The target was an ESAT-6-like protein from Arthrobacter, possibly a single domain of it. Its binding site was almost entirely helical, with acidic and basic side chains set among small and hydrophobic ones. The binder was an antibody Fv. All the complexes here were modelled, so the contacts and binding outcomes are predictions rather than measurements.

Target: MAAAEGTFDPAICAPHGFEVHDLARRVAQCADEADGVLSQLGRLLMEQWQSPAGDAYRRTLAVHMGSLRNARDALQEASAVVTRHAMELAAVTRRGF

Starting Fv: VH: QVQLQQSGAELVRAGSSVKMSCKASGYPIALPRMNWVKQRPGQGLEWIGYIEPFTGSASYNEKFKGKTTLTVDRSSSTAYMQLRSLTSEDAAVYFCARAGKDSPRSSGSVFDSWGQGTTLTVSS VL: DIQMTQTTSSLSASLGDRVTISCRASQDIKDRLNWYQQKPDGTVKLLIYYASNLESGVPSRFSGSGSGTDYSLTISNLEHEDIATYFCQQHLVKPYTFGGGTKLEIK

The two are predicted to dock like this:
Amino acid sequence: MAAAEGTFDPAICAPHGFEVHDLARRVAQCADEADGVLSQLGRLLMEQWQSPAGDAYRRTLAVHMGSLRNARDALQEASAVVTRHAMELAAVTRRGF
Amino acid sequence: QVQLQQSGAELVRAGSSVKMSCKASGYPIALPRMNWVKQRPGQGLEWIGYIEPFTGSASYNEKFKGKTTLTVDRSSSTAYMQLRSLTSEDAAVYFCARAGKDSPRSSGSVFDSWGQGTTLTVSS
Amino acid sequence: DIQMTQTTSSLSASLGDRVTISCRASQDIKDRLNWYQQKPDGTVKLLIYYASNLESGVPSRFSGSGSGTDYSLTISNLEHEDIATYFCQQHLVKPYTFGGGTKLEIK
């Protein structure tokens, strides 16, 4: 924590700033995983299966994909909020000293 | 072939409401989000929101929540946007845009097909 | 909200030129950036998604690059059909936001 320089960003944010940034990164990775699953589900639409049952299958899959997109969006927003919080903490700490 | 055909230009009095349409063809409308975008000269493009067609659930830019209502009629493959309490600030071109990419990290948020736009003029 | 800035509002170039259009985000958008082309008749189409992926049917003279907060659209070997306004758009978090646009003219 003890840096010789007057502008010591790591000391201001080191233990909690790094943990908060790592949390934001891990949350963003969950959103990325959801995107991967969405891509896999898109490949399972079975467009060659043209029947009322196939149509019902695709409609049901579309509902689940929509729910997963909403979850992915929420994770991306959570990561952005956590990142802004970490940046605000760093800014306040610098100003308070 | 994906096509989004929007309703014609509108001239509407301030204080009233307007409802414009976006008819989709060439893909199953129930799958992709349908987005709406506002374009005013000098203000660029603004995202209004989208609707999930199968559930009818909408997500709005907060700026437009009190102004707009998004709906969809799956049987006619048509999405609708209603604007209420019109003012001169609402005069713009309005686009519908499908978010149809299924690529990783792009699903549901890339506008790969656009309608031709509906021009709204608001009179005093 | 994530603010998207295209500092050049208008750009003039000659046929055959290589032009670069810049777009800056107010925070890291992790390559969640699209480029759209709006022709003078008002029609809009997708050019580039996820910062660098070329949309099907778009000429290979278009390319996207950048990361973090700084992104670019490059048009090589400029042609008359490239007269348009170019918009960037972030899609990391809602509300999705657009740059102010860069109008490209051929002199």

Numbering runs sequentially along each chain, with no antibody scheme. Binder residues are marked heavy or light, and unmarked residues belong to the target. Each variant was made from, and compared with, the best design up to that point, called the parent.

With heavy Ser109Leu in place, the target was predicted to be engaged better than by the starting Fv. The serine in CDR-H3 had made no lasting contact, whereas leucine lay against Arg72. An arginine has a long aliphatic stem beneath its charge, which probably gave the leucine a surface to cover. This variant became the parent.

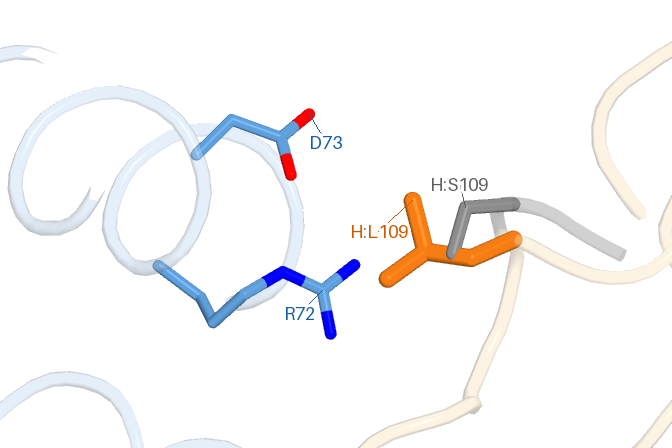
Heavy Ser109Leu beside Arg72 and Asp73, with the old side chain gray, the new one orange and target residues blue. Dashes in these pictures mark polar contacts in a single prediction; the text follows the consensus of the predictions, so the two can differ.

Carrying heavy Arg33Lys, heavy Glu52His and heavy Pro104Glu, the binder was expected to attach far less firmly. In the parent, heavy Arg33 in CDR-H1 had formed a salt bridge with Asp73, hydrogen bonded to Asn70 and rested on Arg69. Heavy Glu52 in CDR-H2 had paired with Arg69, and heavy Pro104 in CDR-H3 had touched Ser39. The variant could not be placed reliably on the target, so its new contacts were unknown and no one substitution could be blamed.

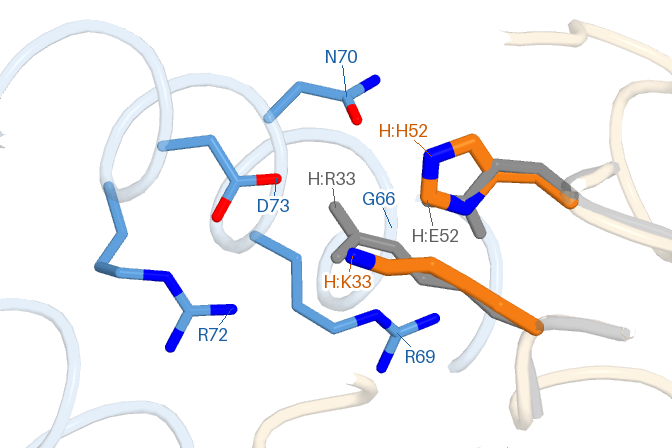
Heavy Arg33Lys and heavy Glu52His laid onto the parent's pose, near Arg69, Asn70, Arg72 and Asp73.

The light Lys30Phe variant, set against the parent, was a much stronger predicted binder. The lysine in CDR-L1 had only grazed Ala28, Gln76 and Ser79. Phenylalanine settled against His21, Ala24, Arg25 and Ala28, where the small alanines plausibly left room for a flat ring. Removing a positive charge near Arg25 may also have helped. Nearby, light Asp28 gained a hydrogen bond to His21, while light Gln27 reached Thr83 and the backbone of Ala80. The substitution was carried forward.

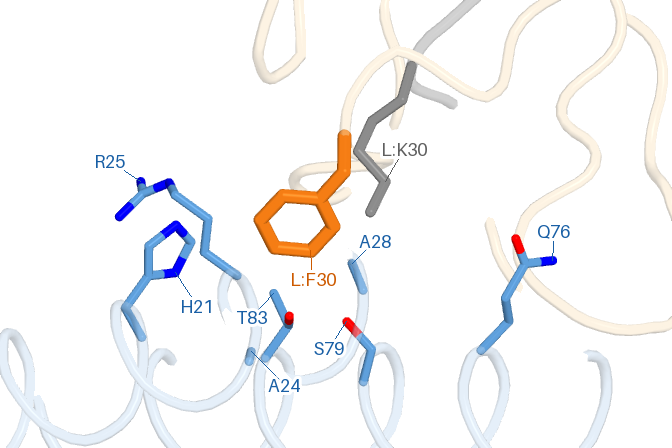
Light Lys30Phe among His21, Ala24, Arg25 and Ala28.

The heavy Arg105His variant's predicted engagement with the target remained about steady. This CDR-H3 arginine had formed a salt bridge with Asp32 in the starting Fv, but in the current parent it merely leaned on that residue. Histidine kept the contact and added a hydrogen bond, with no clear benefit, so the arginine stayed.

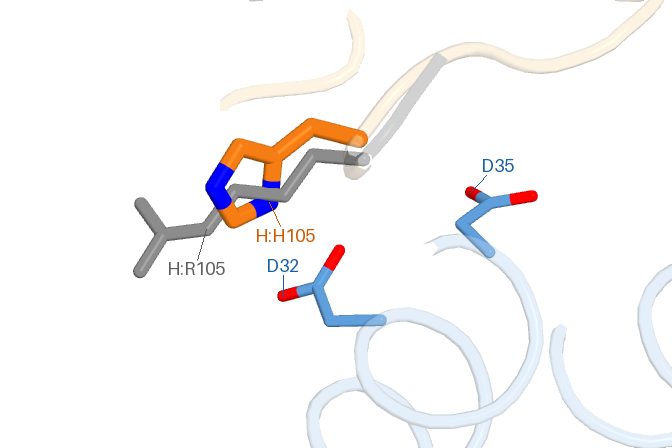
Heavy Arg105His near Asp32 and Asp35.

Together, heavy Arg33Gly, heavy Leu109Ile and light Asp28Asn were a strongly affinity-reducing change in the model. Glycine gave up the arginine's whole network, isoleucine lost the hold on Arg72, and asparagine still touched His21 but no longer hydrogen bonded to it. The pose shifted, pulling heavy Ser107 off Leu38 and Arg72. A new salt bridge between heavy Arg74 and Glu47 evidently did not make up for these losses.

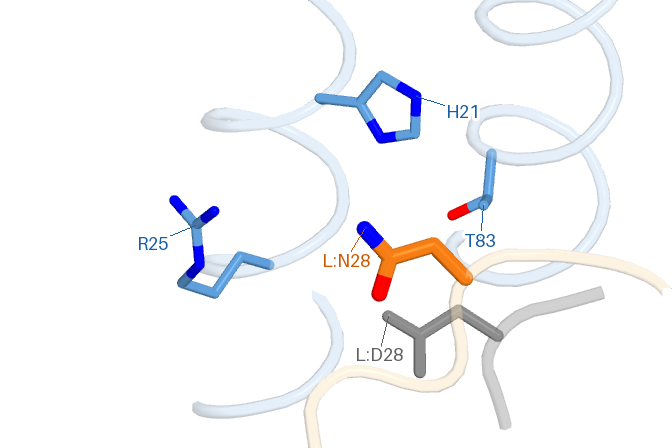
Light Asp28Asn near His21, Arg25 and Thr83.

Combining heavy Tyr50Arg, light His91Arg and light Leu92Arg greatly weakened predicted affinity. Heavy Arg50 found a salt bridge with Asp73, which the tyrosine had only brushed, and light Arg92 hydrogen bonded to Ser79 and Thr83. However, both CDR-L3 positions lost their backbone hydrogen bonds to Gln76, and CDR-H3 lost contacts with Asp32, Leu38 and Ser39. The bulky, charged side chains may have found partners at the expense of the overall fit.

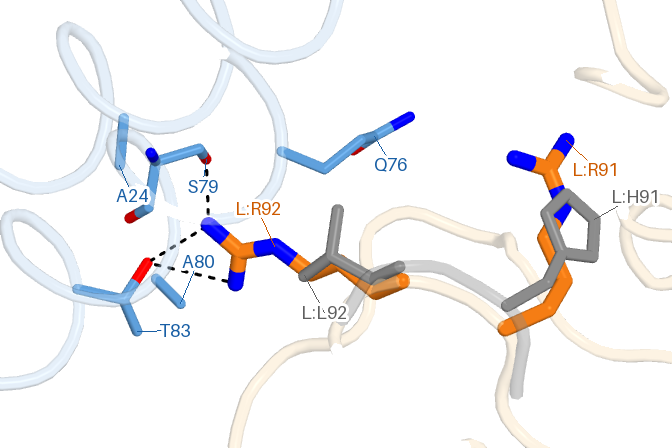
Light Leu92Arg and light His91Arg near Gln76, Ser79, Ala80 and Thr83.

With heavy Leu109Met, the modelled binder engaged the target about as well as the parent did. Methionine covered Arg72 as leucine had, suggesting that either flexible hydrophobic side chain could do this job. Leucine was retained.

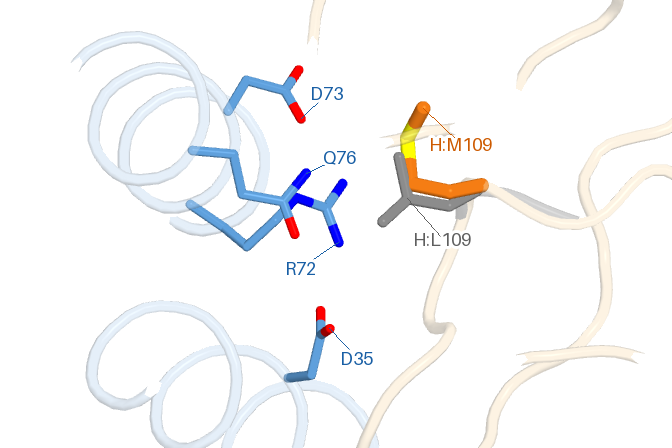
Heavy Leu109Met near Asp35, Arg72, Asp73 and Gln76.

Carrying heavy Asp102Leu, heavy Ser107His and light Leu92Gln, the binder was predicted to attach with roughly equal firmness. The CDR-H3 aspartate had only skimmed the surface around Leu38, and its replacement made a backbone hydrogen bond to Ser39. Histidine kept the serine's contacts with Leu38 and Arg72 and added Asp35. Glutamine traded contact with Ala80 for hydrogen bonds to Ser79 and the Gln76 backbone. The contacts did not explain why these additions brought no net gain, and none of the substitutions was adopted.

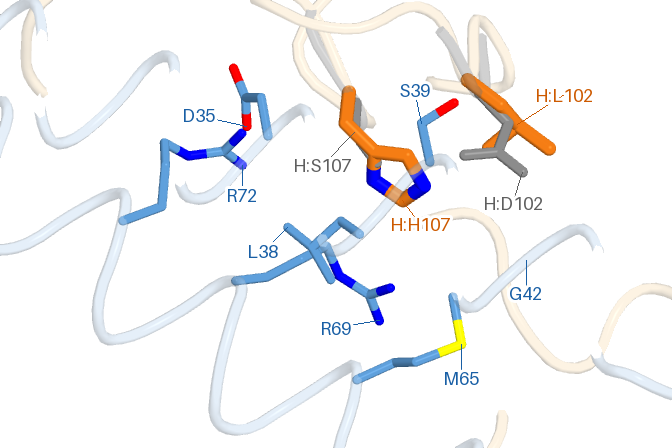
Heavy Ser107His and heavy Asp102Leu near Asp35, Leu38, Ser39, Met65 and Arg72.

The variant with heavy Ser107Thr, light Arg32Lys and light Lys94Tyr was a weaker predicted binder than the parent. Threonine preserved the serine's contacts and added Asp35, and tyrosine lay against Asp73, which light Lys94 had hardly reached. Light Lys32 in CDR-L1 kept the salt bridge to Asp32 but lost the arginine's hydrogen bonds to Gln76 and the Ala28 backbone. Light Tyr50 also let go of Asp32. The thinner network there was a plausible cause, though it was not tested alone.

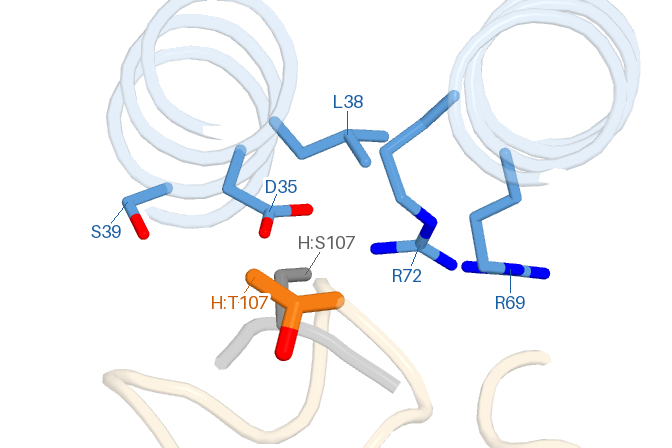
Heavy Ser107Thr near Asp35, Leu38, Ser39 and Arg72.

With heavy Arg33Lys on its own, predicted engagement faded sharply. Lysine still paired with Asp73, but it lost the hydrogen bond to Asn70 and the contact with Arg69. Further away, light Arg32, light His91 and light Leu92 all lost their hydrogen bonds to Gln76. Charge alone was therefore not enough. Arginine's broad guanidinium group can serve several partners at once, and it probably helped seat the whole Fv despite the like charges of Arg69 and Arg72 nearby.

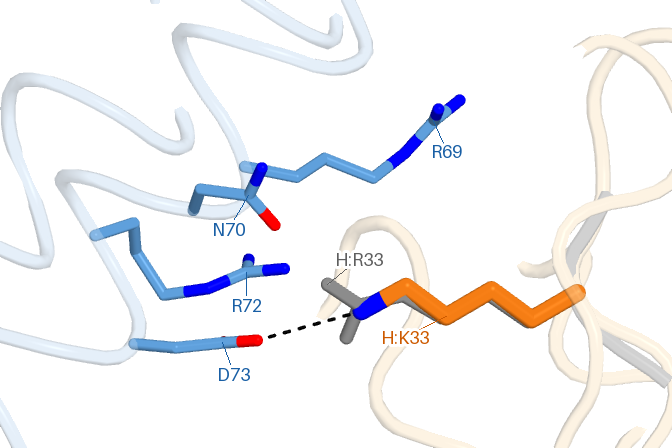
Heavy Arg33Lys among Arg69, Asn70, Arg72 and Asp73.

In the modelled complex, the combination of heavy Ser106Glu, light Asp28Asn and light Arg32His was a large affinity-reducing change. The CDR-H3 serine had sat at the edge of Asp35, and glutamate, perhaps repelled by it, found no stable partner. Asparagine left His21 altogether. Histidine offered a hydrogen bond to Asp32 in place of the arginine's salt bridge and its links to Ala28 and Gln76. Heavy Arg33 also lost Asn70, so the disruption spanned both chains.

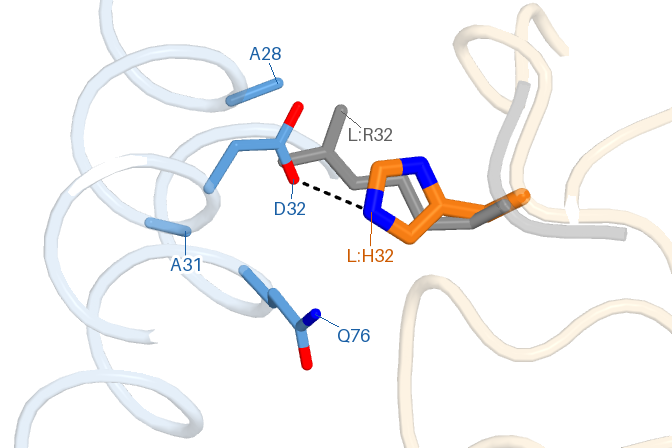
Light Arg32His near Ala28, Ala31, Asp32 and Gln76.

Heavy Arg105Leu left predicted affinity about where it was, and was not kept. Leucine made no persistent contact where arginine had touched Asp32. Taken with the histidine result, this suggested that the position contributed little, even though it lay beside an acidic residue.

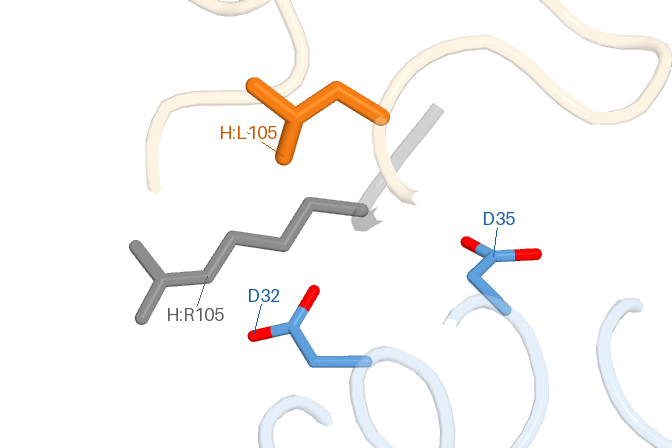
Heavy Arg105Leu near Asp32 and Asp35.

With heavy Phe54Ile in place, the target was expected to be held about as well as by the parent. The CDR-H2 phenylalanine had rested on Arg59 and Val63, while isoleucine reached only Arg59. An aromatic ring was apparently not essential here, though the parent kept it.

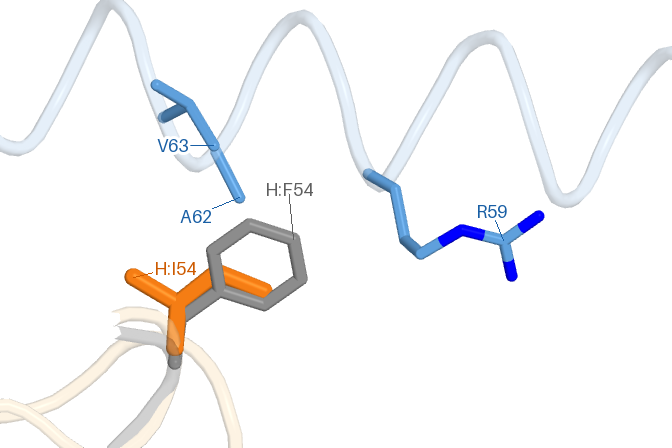
Heavy Phe54Ile near Arg59, Ala62 and Val63.

Carrying heavy Phe54Arg, the binder was predicted to attach much less firmly. The contacts with Arg59 and Val63 vanished with nothing stable in their place, and heavy Pro104 came away from Ser39. Since isoleucine had been tolerated, the likely trouble was putting a positive charge on a partly hydrophobic patch next to Arg59.

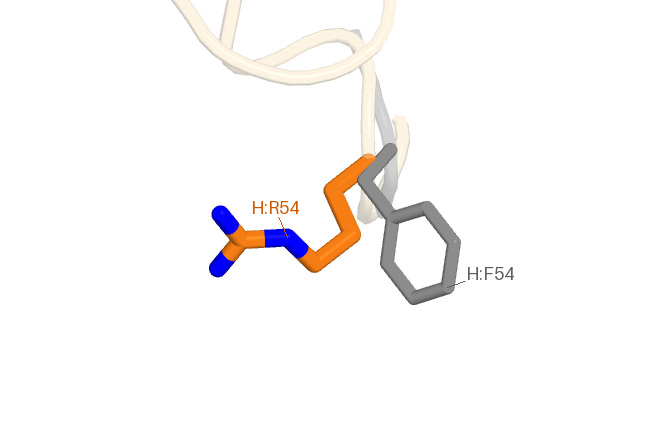
Heavy Phe54Arg with the parent laid onto the new pose, where no target residue was close enough to draw.

The variant with heavy Asp102Phe, heavy Val110Ala and light Leu92Gln was a stronger predicted binder than the parent. Unlike the aspartate, phenylalanine nestled against Leu38 and Met65, and its backbone hydrogen bonded to Ser39. Heavy Leu31 also reached Met65, and heavy Ser107 gained hydrogen bonds to the backbones of Asp35 and Ser39. Glutamine again bonded to Ser79 and the Gln76 backbone, while heavy position 110 had no regular contact before or after. Burying the ring on a hydrophobic patch was an attractive explanation, since glutamine had already appeared in a neutral variant, but no substitution was isolated. All three went into the new parent.

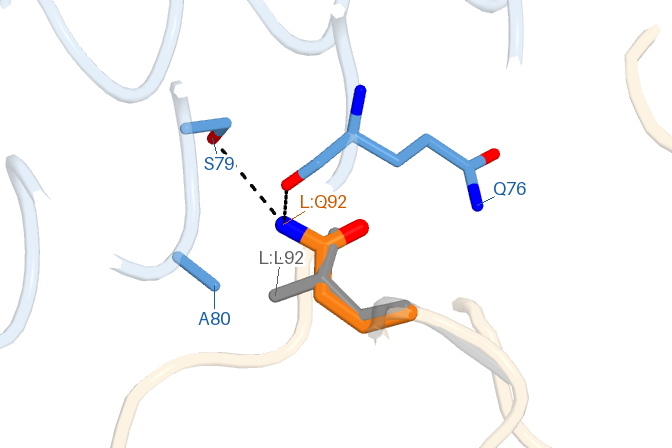
Light Leu92Gln beside Gln76, Ser79 and Ala80.

The heavy Pro104Lys variant's computed engagement stayed about level. Proline had only brushed Gly36 and Ser39, and lysine did much the same, approaching Asp35 without forming a salt bridge. Heavy Ser106 gained a backbone hydrogen bond to Asp35, perhaps offsetting the loss of heavy Phe102's contact with Leu38 and heavy Ser107's bond to Ser39. Proline stayed.

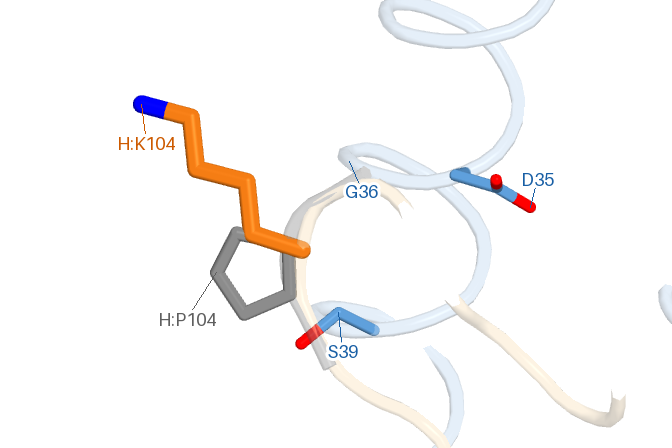
Heavy Pro104Lys near Asp35, Gly36 and Ser39.

Light Phe30Leu was an affinity-reducing change in the model. Leucine only grazed Ala24, Ala28 and Ser79, leaving the ring's contacts with His21 and Arg25 unfilled, and light Asp28 sat less closely against His21. With lysine also inferior here, the patch seemed to need the breadth of a ring as well as hydrophobicity.

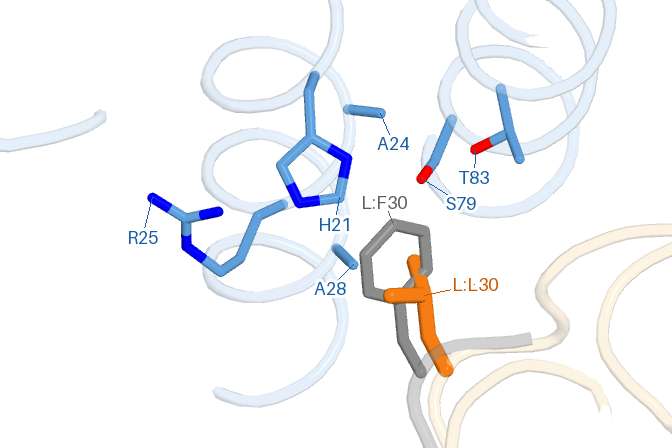
Light Phe30Leu near His21, Ala24, Arg25 and Ala28.

The best design overall carried heavy Asp102Phe, heavy Ser109Leu, heavy Val110Ala, light Lys30Phe and light Leu92Gln. It was predicted to bind far better than the starting Fv, with a confidently modelled interface.

Final Fv: VH: QVQLQQSGAELVRAGSSVKMSCKASGYPIALPRMNWVKQRPGQGLEWIGYIEPFTGSASYNEKFKGKTTLTVDRSSSTAYMQLRSLTSEDAAVYFCARAGKFSPRSSGLAFDSWGQGTTLTVSS VL: DIQMTQTTSSLSASLGDRVTISCRASQDIFDRLNWYQQKPDGTVKLLIYYASNLESGVPSRFSGSGSGTDYSLTISNLEHEDIATYFCQQHQVKPYTFGGGTKLEIK

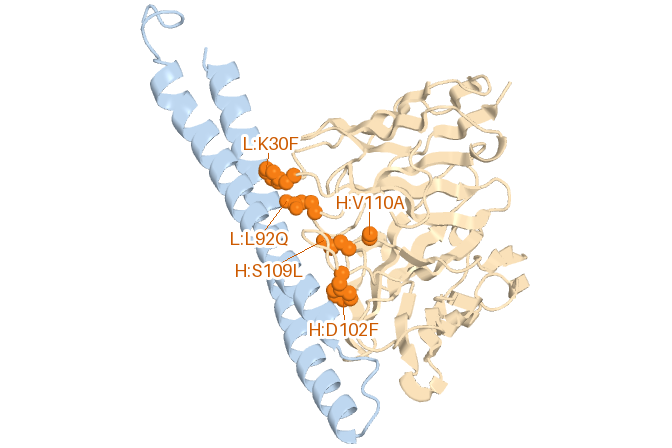
The final complex, with the target pale blue, the binder pale orange and side chains that differ from the start as orange spheres.

For this target, the predictions favored hydrophobic contacts around a preserved polar network. The clearest preferences were phenylalanine at light 30, covering His21, Ala24, Arg25 and Ala28, and arginine at heavy 33, linking Arg69, Asn70 and Asp73. They also favored leucine or methionine at heavy 109 against Arg72, and phenylalanine or isoleucine at heavy 54 near Arg59 and Val63. Support came only from combined substitutions for phenylalanine at heavy 102 over Leu38 and Met65, glutamine at light 92, and keeping light Arg32, light Asp28 and heavy Glu52. Heavy 104 and 105 tolerated the single substitutions tried.

The predictions argued against swapping heavy Arg33 even for lysine, shrinking the ring at light 30, or placing a positive charge at heavy 54. They also disfavored variants that gave up the light chain's hydrogen bonds to Gln76, even when a new salt bridge formed elsewhere.